Minibinder design against the putative HNH nuclease YajD

The target was YajD, a putative HNH nuclease, and the sequence used may represent only one domain of it. The site spanned several helices, a short strand and nearby loops, with many basic and aromatic side chains. Nothing was measured experimentally; all structures and binding effects are computational predictions.

Target sequence: MPDLRFTVCPRCKRLKPQLGGLRYCSECEAEVKRERAERRDYKREYEKRQAKEDPRYRRFYKSREWRMTSRQYAVDHGHRCEECGAVGTDVHHVQPIQTEEGWRRRFDQSNLRLLCVKCHNKAHGREFGQFHV

Starting binder, 68 residues: MDEVDELIDELEEAMDYPYGPHSFWADLLEKLEERVANGRYDRDFLRQVAAEITDPDARAFLEVYIEQ

Co-folded model of the target and the binder:
């Protein structure tokens, strides 16, 4: 056998041949590549969802001002869902921005709630179902 | 260590996305749950990441996730 130096793979903790440019063993290198590609994929899926919005509302949700407002709102509420206390992931508009009042109040913290995935899905379904004529 | 830096980078990138509808944060949370479920991340790993994050909002998000 050629003289091989071995190190511990940081991820799986098994001994691996020391290869110059590689941090992980070959199996873990492949897994890291897939996970990095997966991260790019869900970023791409998020962008696809944003592209389906009416351009007016898409521009609003991508705006720096909305990003800062929604982030500050989540900070002010400790990143906790206001309904159940689980980690909050969505700053929800009580009055939808598609209405005149909601658009006027799109940055008003009184028109915002921080919700987790579960509570957001409940509010989303209730909101659309209840507003059908 | 390198995995710690990778998750910090992922959380910091998420800070560029709003909390509005179609939340990028919900997608990130789903991936965190998968990694925890398959054993890649344990509690000690997540606590190490939280201790090393310098962005206080990313740290607070992760700390709430760990606590729940």
């Amino acid at each position: 056998m050629p003289d091989l130096r071995f190190t511990v793979c940081p991820r799986c903790k098994r001994l691996k041949p020391q290869l110059g440019g590689l941090r992980y063993c070959s199996e873990c290198e492949a897994e890291v590549k897939r996970e990095r590609a997966e991260r790019r994929d869900y970023k791409r899926e998020y962008e696809k969802r944003q592209a389906k919005e009416d351009p007016r509302y898409r521009r609003f949700y991508k705006s720096r001002e909305w990003r800062m407002t929604s982030r500050q709102y989540a900070v002010d509420h400790g990143h906790r869902c206001e309904e159940c206390g689980a980690v909050g992931t969505d700053v929800h508009h009580v009055q939808p921005i598609q209405t005149e009042e909601g658009w006027r109040r799109r940055f008003d913290q009184s028109n915002l709630r921080l919700l987790c995935v579960k509570c957001h899905n409940k509010a989303h379904g209730r909101e659309f179902g209840q507003f059908h004529v | 260590m390198d995995e710690v830096d990778e998750l910090i980078d992922e959380l910091e990138e998420a800070m560029d996305y709003p909390y509005g509808p179609h939340s990028f944060w919900a997608d990130l949370l789903e991936k965190l749950e998968e990694r925890v479920a398959n054993g890649r991340y344990d509690r000690d790993f997540l606590r190490q990441v939280a201790a090393e994050i310098t962005d206080p909002d990313a740290r607070a998000f992760l700390e709430v996730y760990i606590e729940q």

The starting design was the first lead, and all mutations were in the binder. The first variant was M15E+G20Y. Met15, in the first helix, had rested against target Arg71, while the loop residue Gly20 had grazed target Trp66, Asp90 and Val91. The pair was predicted to impair binding severely. The model could not place the binder reliably, so no new contacts could be read and neither mutation could be singled out.

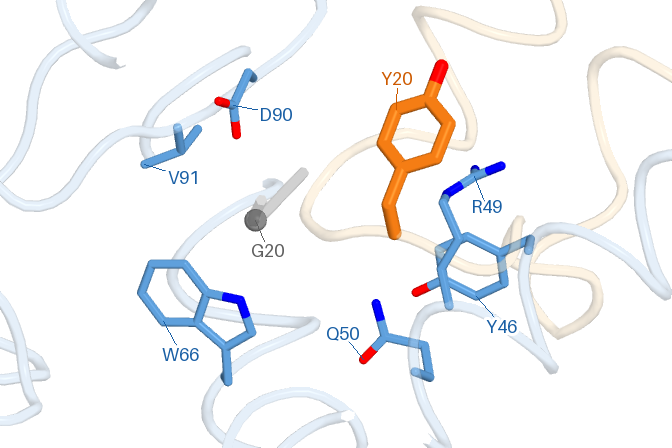
G20Y overlaid on the earlier pose near target Trp66, Asp90 and Val91, with the old residue gray, the new one orange and target residues blue. These views use one predicted model apiece and draw its polar contacts as dashes; the text follows the consensus of the predictions, so the two can differ.

G20M changed only that glycine, with its light contacts to target Trp66, Asp90 and Val91. This variant was far inferior by the score and also lacked a dependable binding position. The loop may have had no room for a side chain here, or needed a backbone shape that glycine adopts most easily.

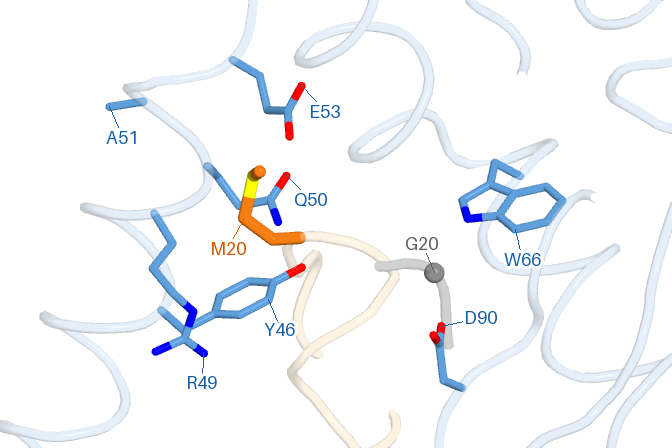
G20M overlaid on the earlier pose near target Tyr46, Arg49, Trp66 and Asp90.

M15F put an aromatic ring in place of the methionine lying against target Arg71. It was predicted to improve binding and became the current lead. Phe15 kept the Arg71 contact and also reached target His79, which picked up further contacts with binder Tyr19, Asp57 and Phe61. A flat, rigid ring probably suited the planar arginine and histidine groups better than a flexible chain did.

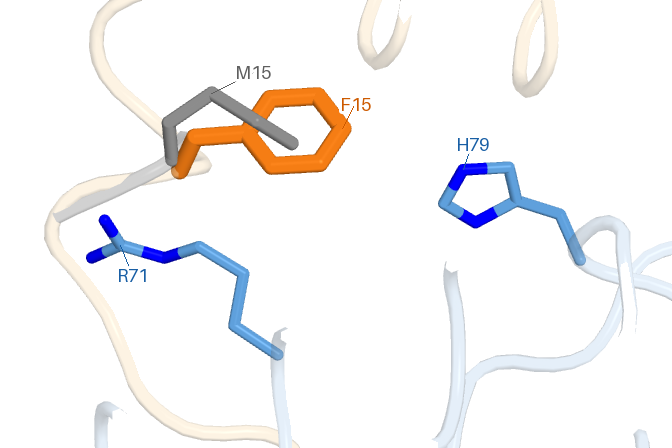
M15F with target Arg71 and His79.

Y19F removed a hydroxyl in the binder's loop. Tyr19 had lain against target Ser70, Arg71, Ala74, Thr89 and Val91, hydrogen bonded to His79, and used its backbone to bond with Trp66 and Ser70. By the model, the variant was more likely to bind, and it was carried forward. Phe19 retained the ring contacts and the Ser70 bond, lost the Trp66 bond, and now leaned against His79. This partly nonpolar pocket apparently favored a plain ring, perhaps because burying a hydroxyl cost more than its hydrogen bond returned.

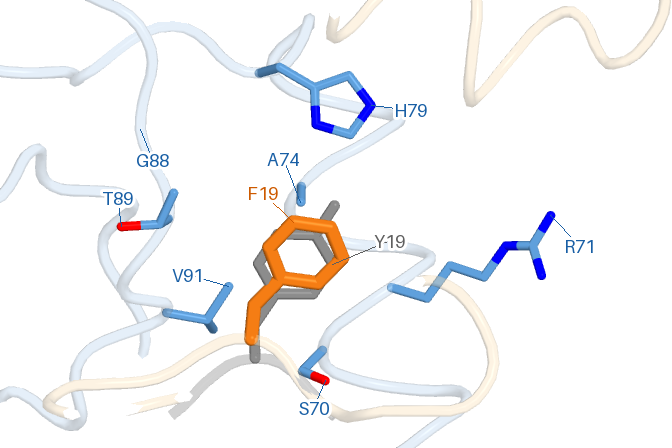
Y19F among target Ser70, Arg71, Ala74, His79, Thr89 and Val91.

R43K exchanged basic residues in the third helix, where Arg43 had no persistent contact with the target. The score was essentially unchanged, and the current lead stayed. Lys43 also remained clear of the target, as expected of a conservative swap outside the interface.

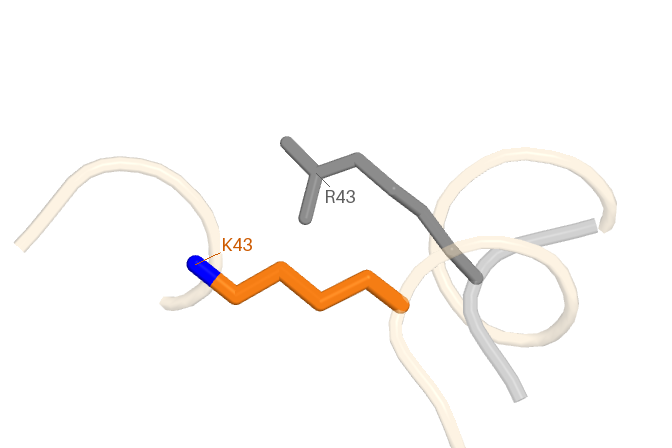
R43K, with no target residue near enough to be drawn.

F19S replaced the ring nestled among target Ser70, Arg71, Ala74, His79, Thr89 and Val91 with a small polar group. The model rated this variant much less likely to bind. Ser19 touched only Asp90 and Val91, hydrogen bonding to the latter's backbone, and binder Asp27 lost its salt bridge to target Arg49. A few new contacts appeared elsewhere, but they evidently could not make up for a pocket left largely empty.

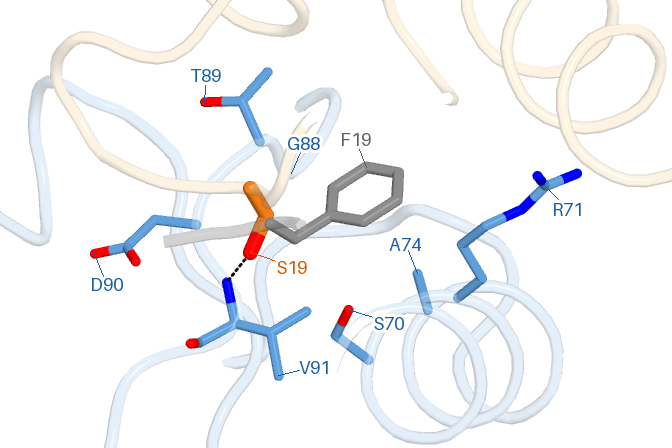
F19S with target Ser70, Arg71, Ala74, Asp90 and Val91.

In the current lead, Gly20 made a backbone-to-backbone hydrogen bond with target Thr89, and G20V gave it a branched side chain. The mutation was predicted to impair binding greatly, and no trustworthy complex emerged. Valine is smaller than methionine or tyrosine, so the shared result suggested that even modest bulk crowded or distorted this loop.

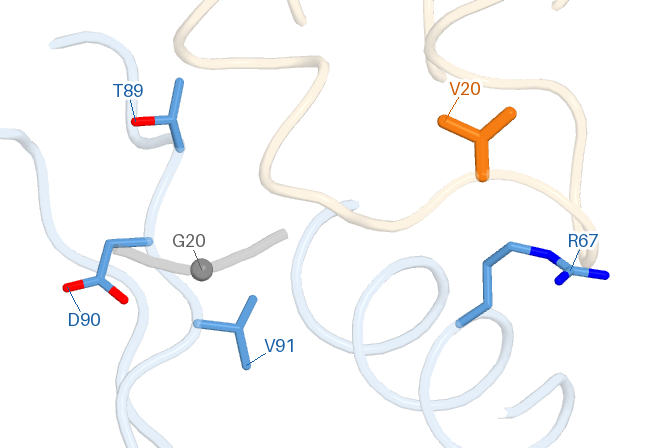
G20V overlaid on the earlier pose near target Arg67, Thr89, Asp90 and Val91.

E3R reversed a charge near the start of the first helix, where Glu3 had lain against target Arg11 in a salt bridge. By the score, the result was markedly inferior. Arg3 found no lasting partner and the binder shifted, separating its Glu6 from target Arg36 and its Glu10 from target Arg39 and Tyr42. Repulsion from Arg11 plausibly displaced this acidic helix from the basic surface it had matched.

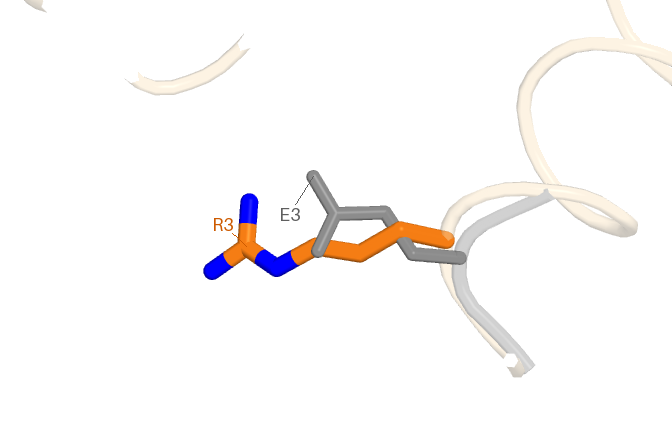
E3R, with the old binder overlaid on the new pose and no target residue near enough to be drawn.

F24P altered the start of the second helix, where Phe24 had contacted target Tyr42, Lys43 and Tyr46. The variant was far less likely to bind, by the model. Pro24 reached only Tyr46, and the binder also lost its Glu10 hydrogen bond to target Tyr42 and its Asp27 salt bridge to target Arg49. Proline was probably too small to cover the two tyrosines and the lysine chain, and its constrained backbone may have added strain.

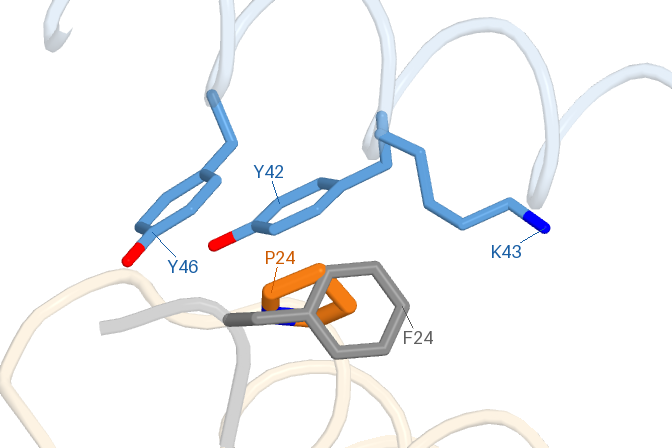
F24P with target Tyr42, Lys43 and Tyr46.

E6H replaced a first-helix glutamate that had formed a salt bridge with target Arg36. It was predicted to leave binding about the same and was not kept. His6 lay against target Glu35 instead, and binder Tyr65 gained a contact with target Val87. The salt bridge seemed dispensable, or else the new contacts offset its loss.

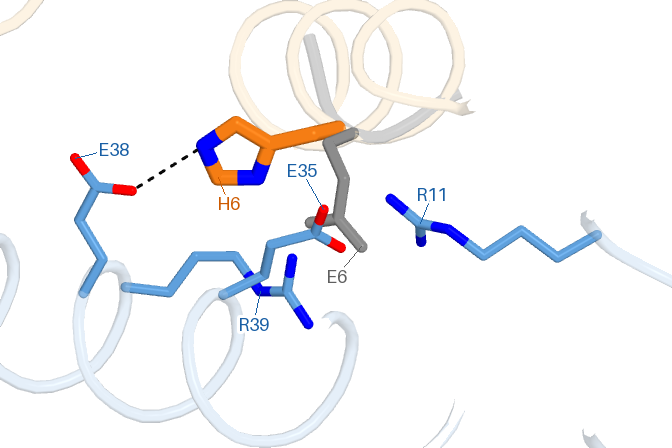
E6H with target Arg11, Glu35, Glu38 and Arg39, the old binder overlaid on the new pose.

D2S removed the charge from Asp2, which in the current lead only brushed target Arg23 and Tyr24. The variant was level by the score, so the lead remained. Ser2 made the same faint contacts, suggesting that this end of the helix contributed little.

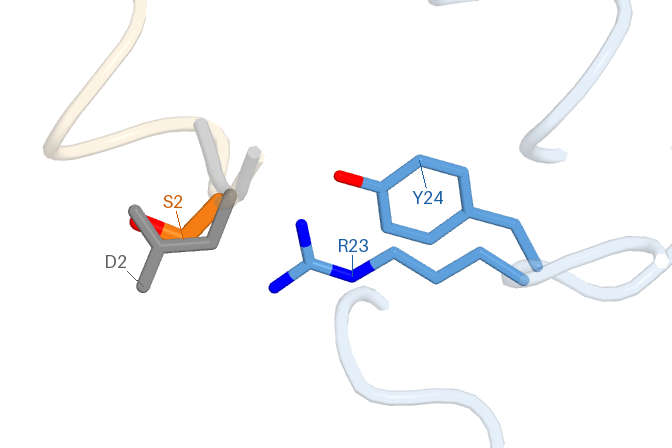
D2S near target Arg23 and Tyr24.

V64D introduced an acid in the fourth helix, where Val64 had sat against target His79, Arg80 and Val87. A large impairment of binding was predicted, and the binder's placement became uncertain. Although an arginine was nearby, the position appeared to need nonpolar contact, and a carboxylate beside Val87 would be costly to strip of water.

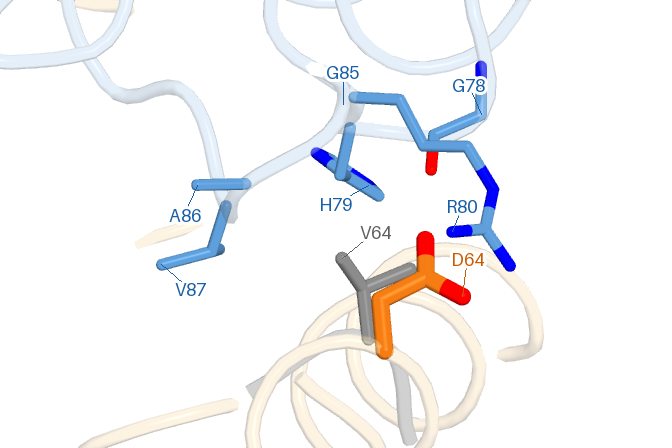
V64D overlaid on the earlier pose near target His79, Arg80 and Val87.

D27Q substituted a neutral amide for the second-helix aspartate that touched target Tyr42 and formed a salt bridge with Arg49. The model found it much less likely to bind. Gln27 still touched Tyr42, but the salt bridge was gone, along with the contacts of binder Phe24 with target Tyr46 and of binder Glu10 and Lys31 with Tyr42. The charge pair probably helped to seat this helix against the target's tyrosines.

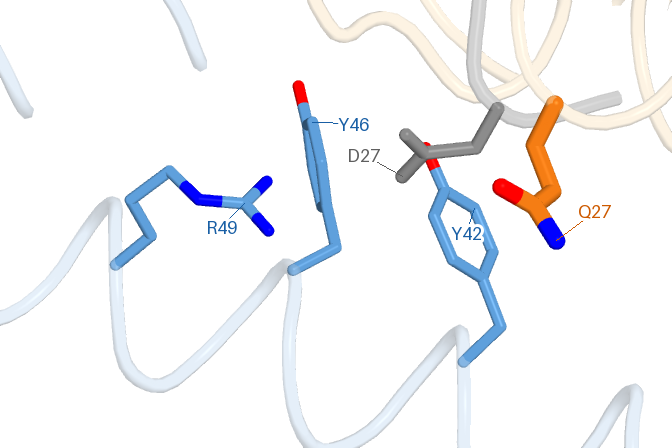
D27Q with target Tyr42, Tyr46 and Arg49.

W25L+V49A made two side chains smaller. Trp25, in the second helix, had rested on target Thr89, whereas Val49, in the third, had no regular target partner. The variant was superior by the score and became the current lead. Leu25 kept the Thr89 contact, and Ala49 stayed off the target. Binder Phe19 gave up side-chain contacts with target His79, Thr89 and Val91 but gained a backbone hydrogen bond with Val91. New hydrogen bonds also joined binder Phe15 to target Arg71 and binder Asp2 to target Tyr24. The smaller residues may have let the binder settle differently, though neither mutation was tested alone.

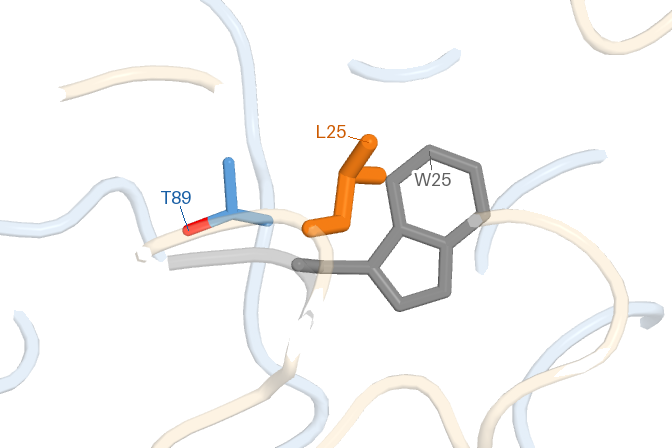
W25L with target Thr89.

D16G+F61W changed Asp16, which had skimmed target Arg67 and Arg71 from the first helix, and Phe61, which had lain against target His79, Val87 and Thr89 from the fourth. Predicted binding hardly moved, and the pair was not adopted. Gly16 only grazed Arg67. Trp61 kept His79 and Val87 and traded Thr89 for a hydrogen bond to the backbone of target Gly88, possibly an even exchange.

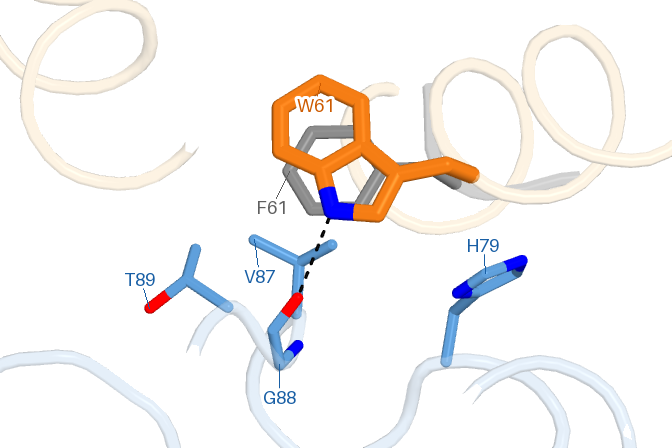
F61W, from D16G+F61W, with target His79, Val87, Gly88 and Thr89.

E30Q+F61W combined the same replacement of Phe61, beside target His79, Val87 and Thr89, with a change at Glu30, a second-helix residue that did not engage the target. This variant was neither superior nor inferior by the score, and the lead stood. Gln30 made no lasting contact, Trp61 again bonded to the Gly88 backbone, and binder Asp2 lost its hydrogen bond to target Tyr24. The two variants together suggested that tryptophan was tolerated without clear benefit.

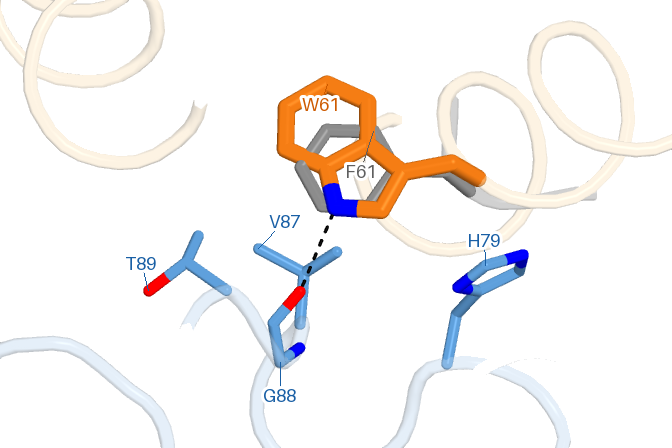
F61W, from E30Q+F61W, with target His79, Val87, Gly88 and Thr89.

The best design overall carried M15F+Y19F+W25L+V49A. It was far superior to the starting design by the score, and its interface was predicted with confidence.

Final binder: MDEVDELIDELEEAFDYPFGPHSFLADLLEKLEERVANGRYDRDFLRQAAAEITDPDARAFLEVYIEQ

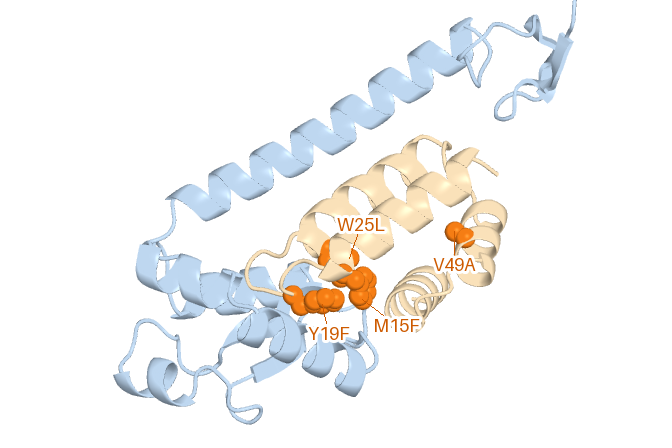
The final complex, with the target pale blue, the binder pale orange and side chains that differ from the start as orange spheres.

The predictions favored a binder that brought aromatic and nonpolar side chains to the target's pockets and acids to selected arginines. The preferred rings were Phe15 against target Arg71 and His79, Phe19 beside target Ser70, Arg71 and Ala74, and Phe24 across target Tyr42, Lys43 and Tyr46. Near target Val87, the model favored nonpolar Val64 and appeared to accept either phenylalanine or tryptophan at binder position 61. Leucine sufficed at position 25 against target Thr89, at least alongside Ala49. Glycine was favored at position 20, where the loop ran close to the target's strand.

The acids with the best support were Glu3, facing target Arg11, and Asp27, facing target Arg49, while binder positions 2, 6 and 43 tolerated the substitutions tried. The predictions argued against adding a side chain at position 20, losing the ring at 19 or 24, placing a positive charge at 3, removing the negative charge at 27, or introducing an acid at 64.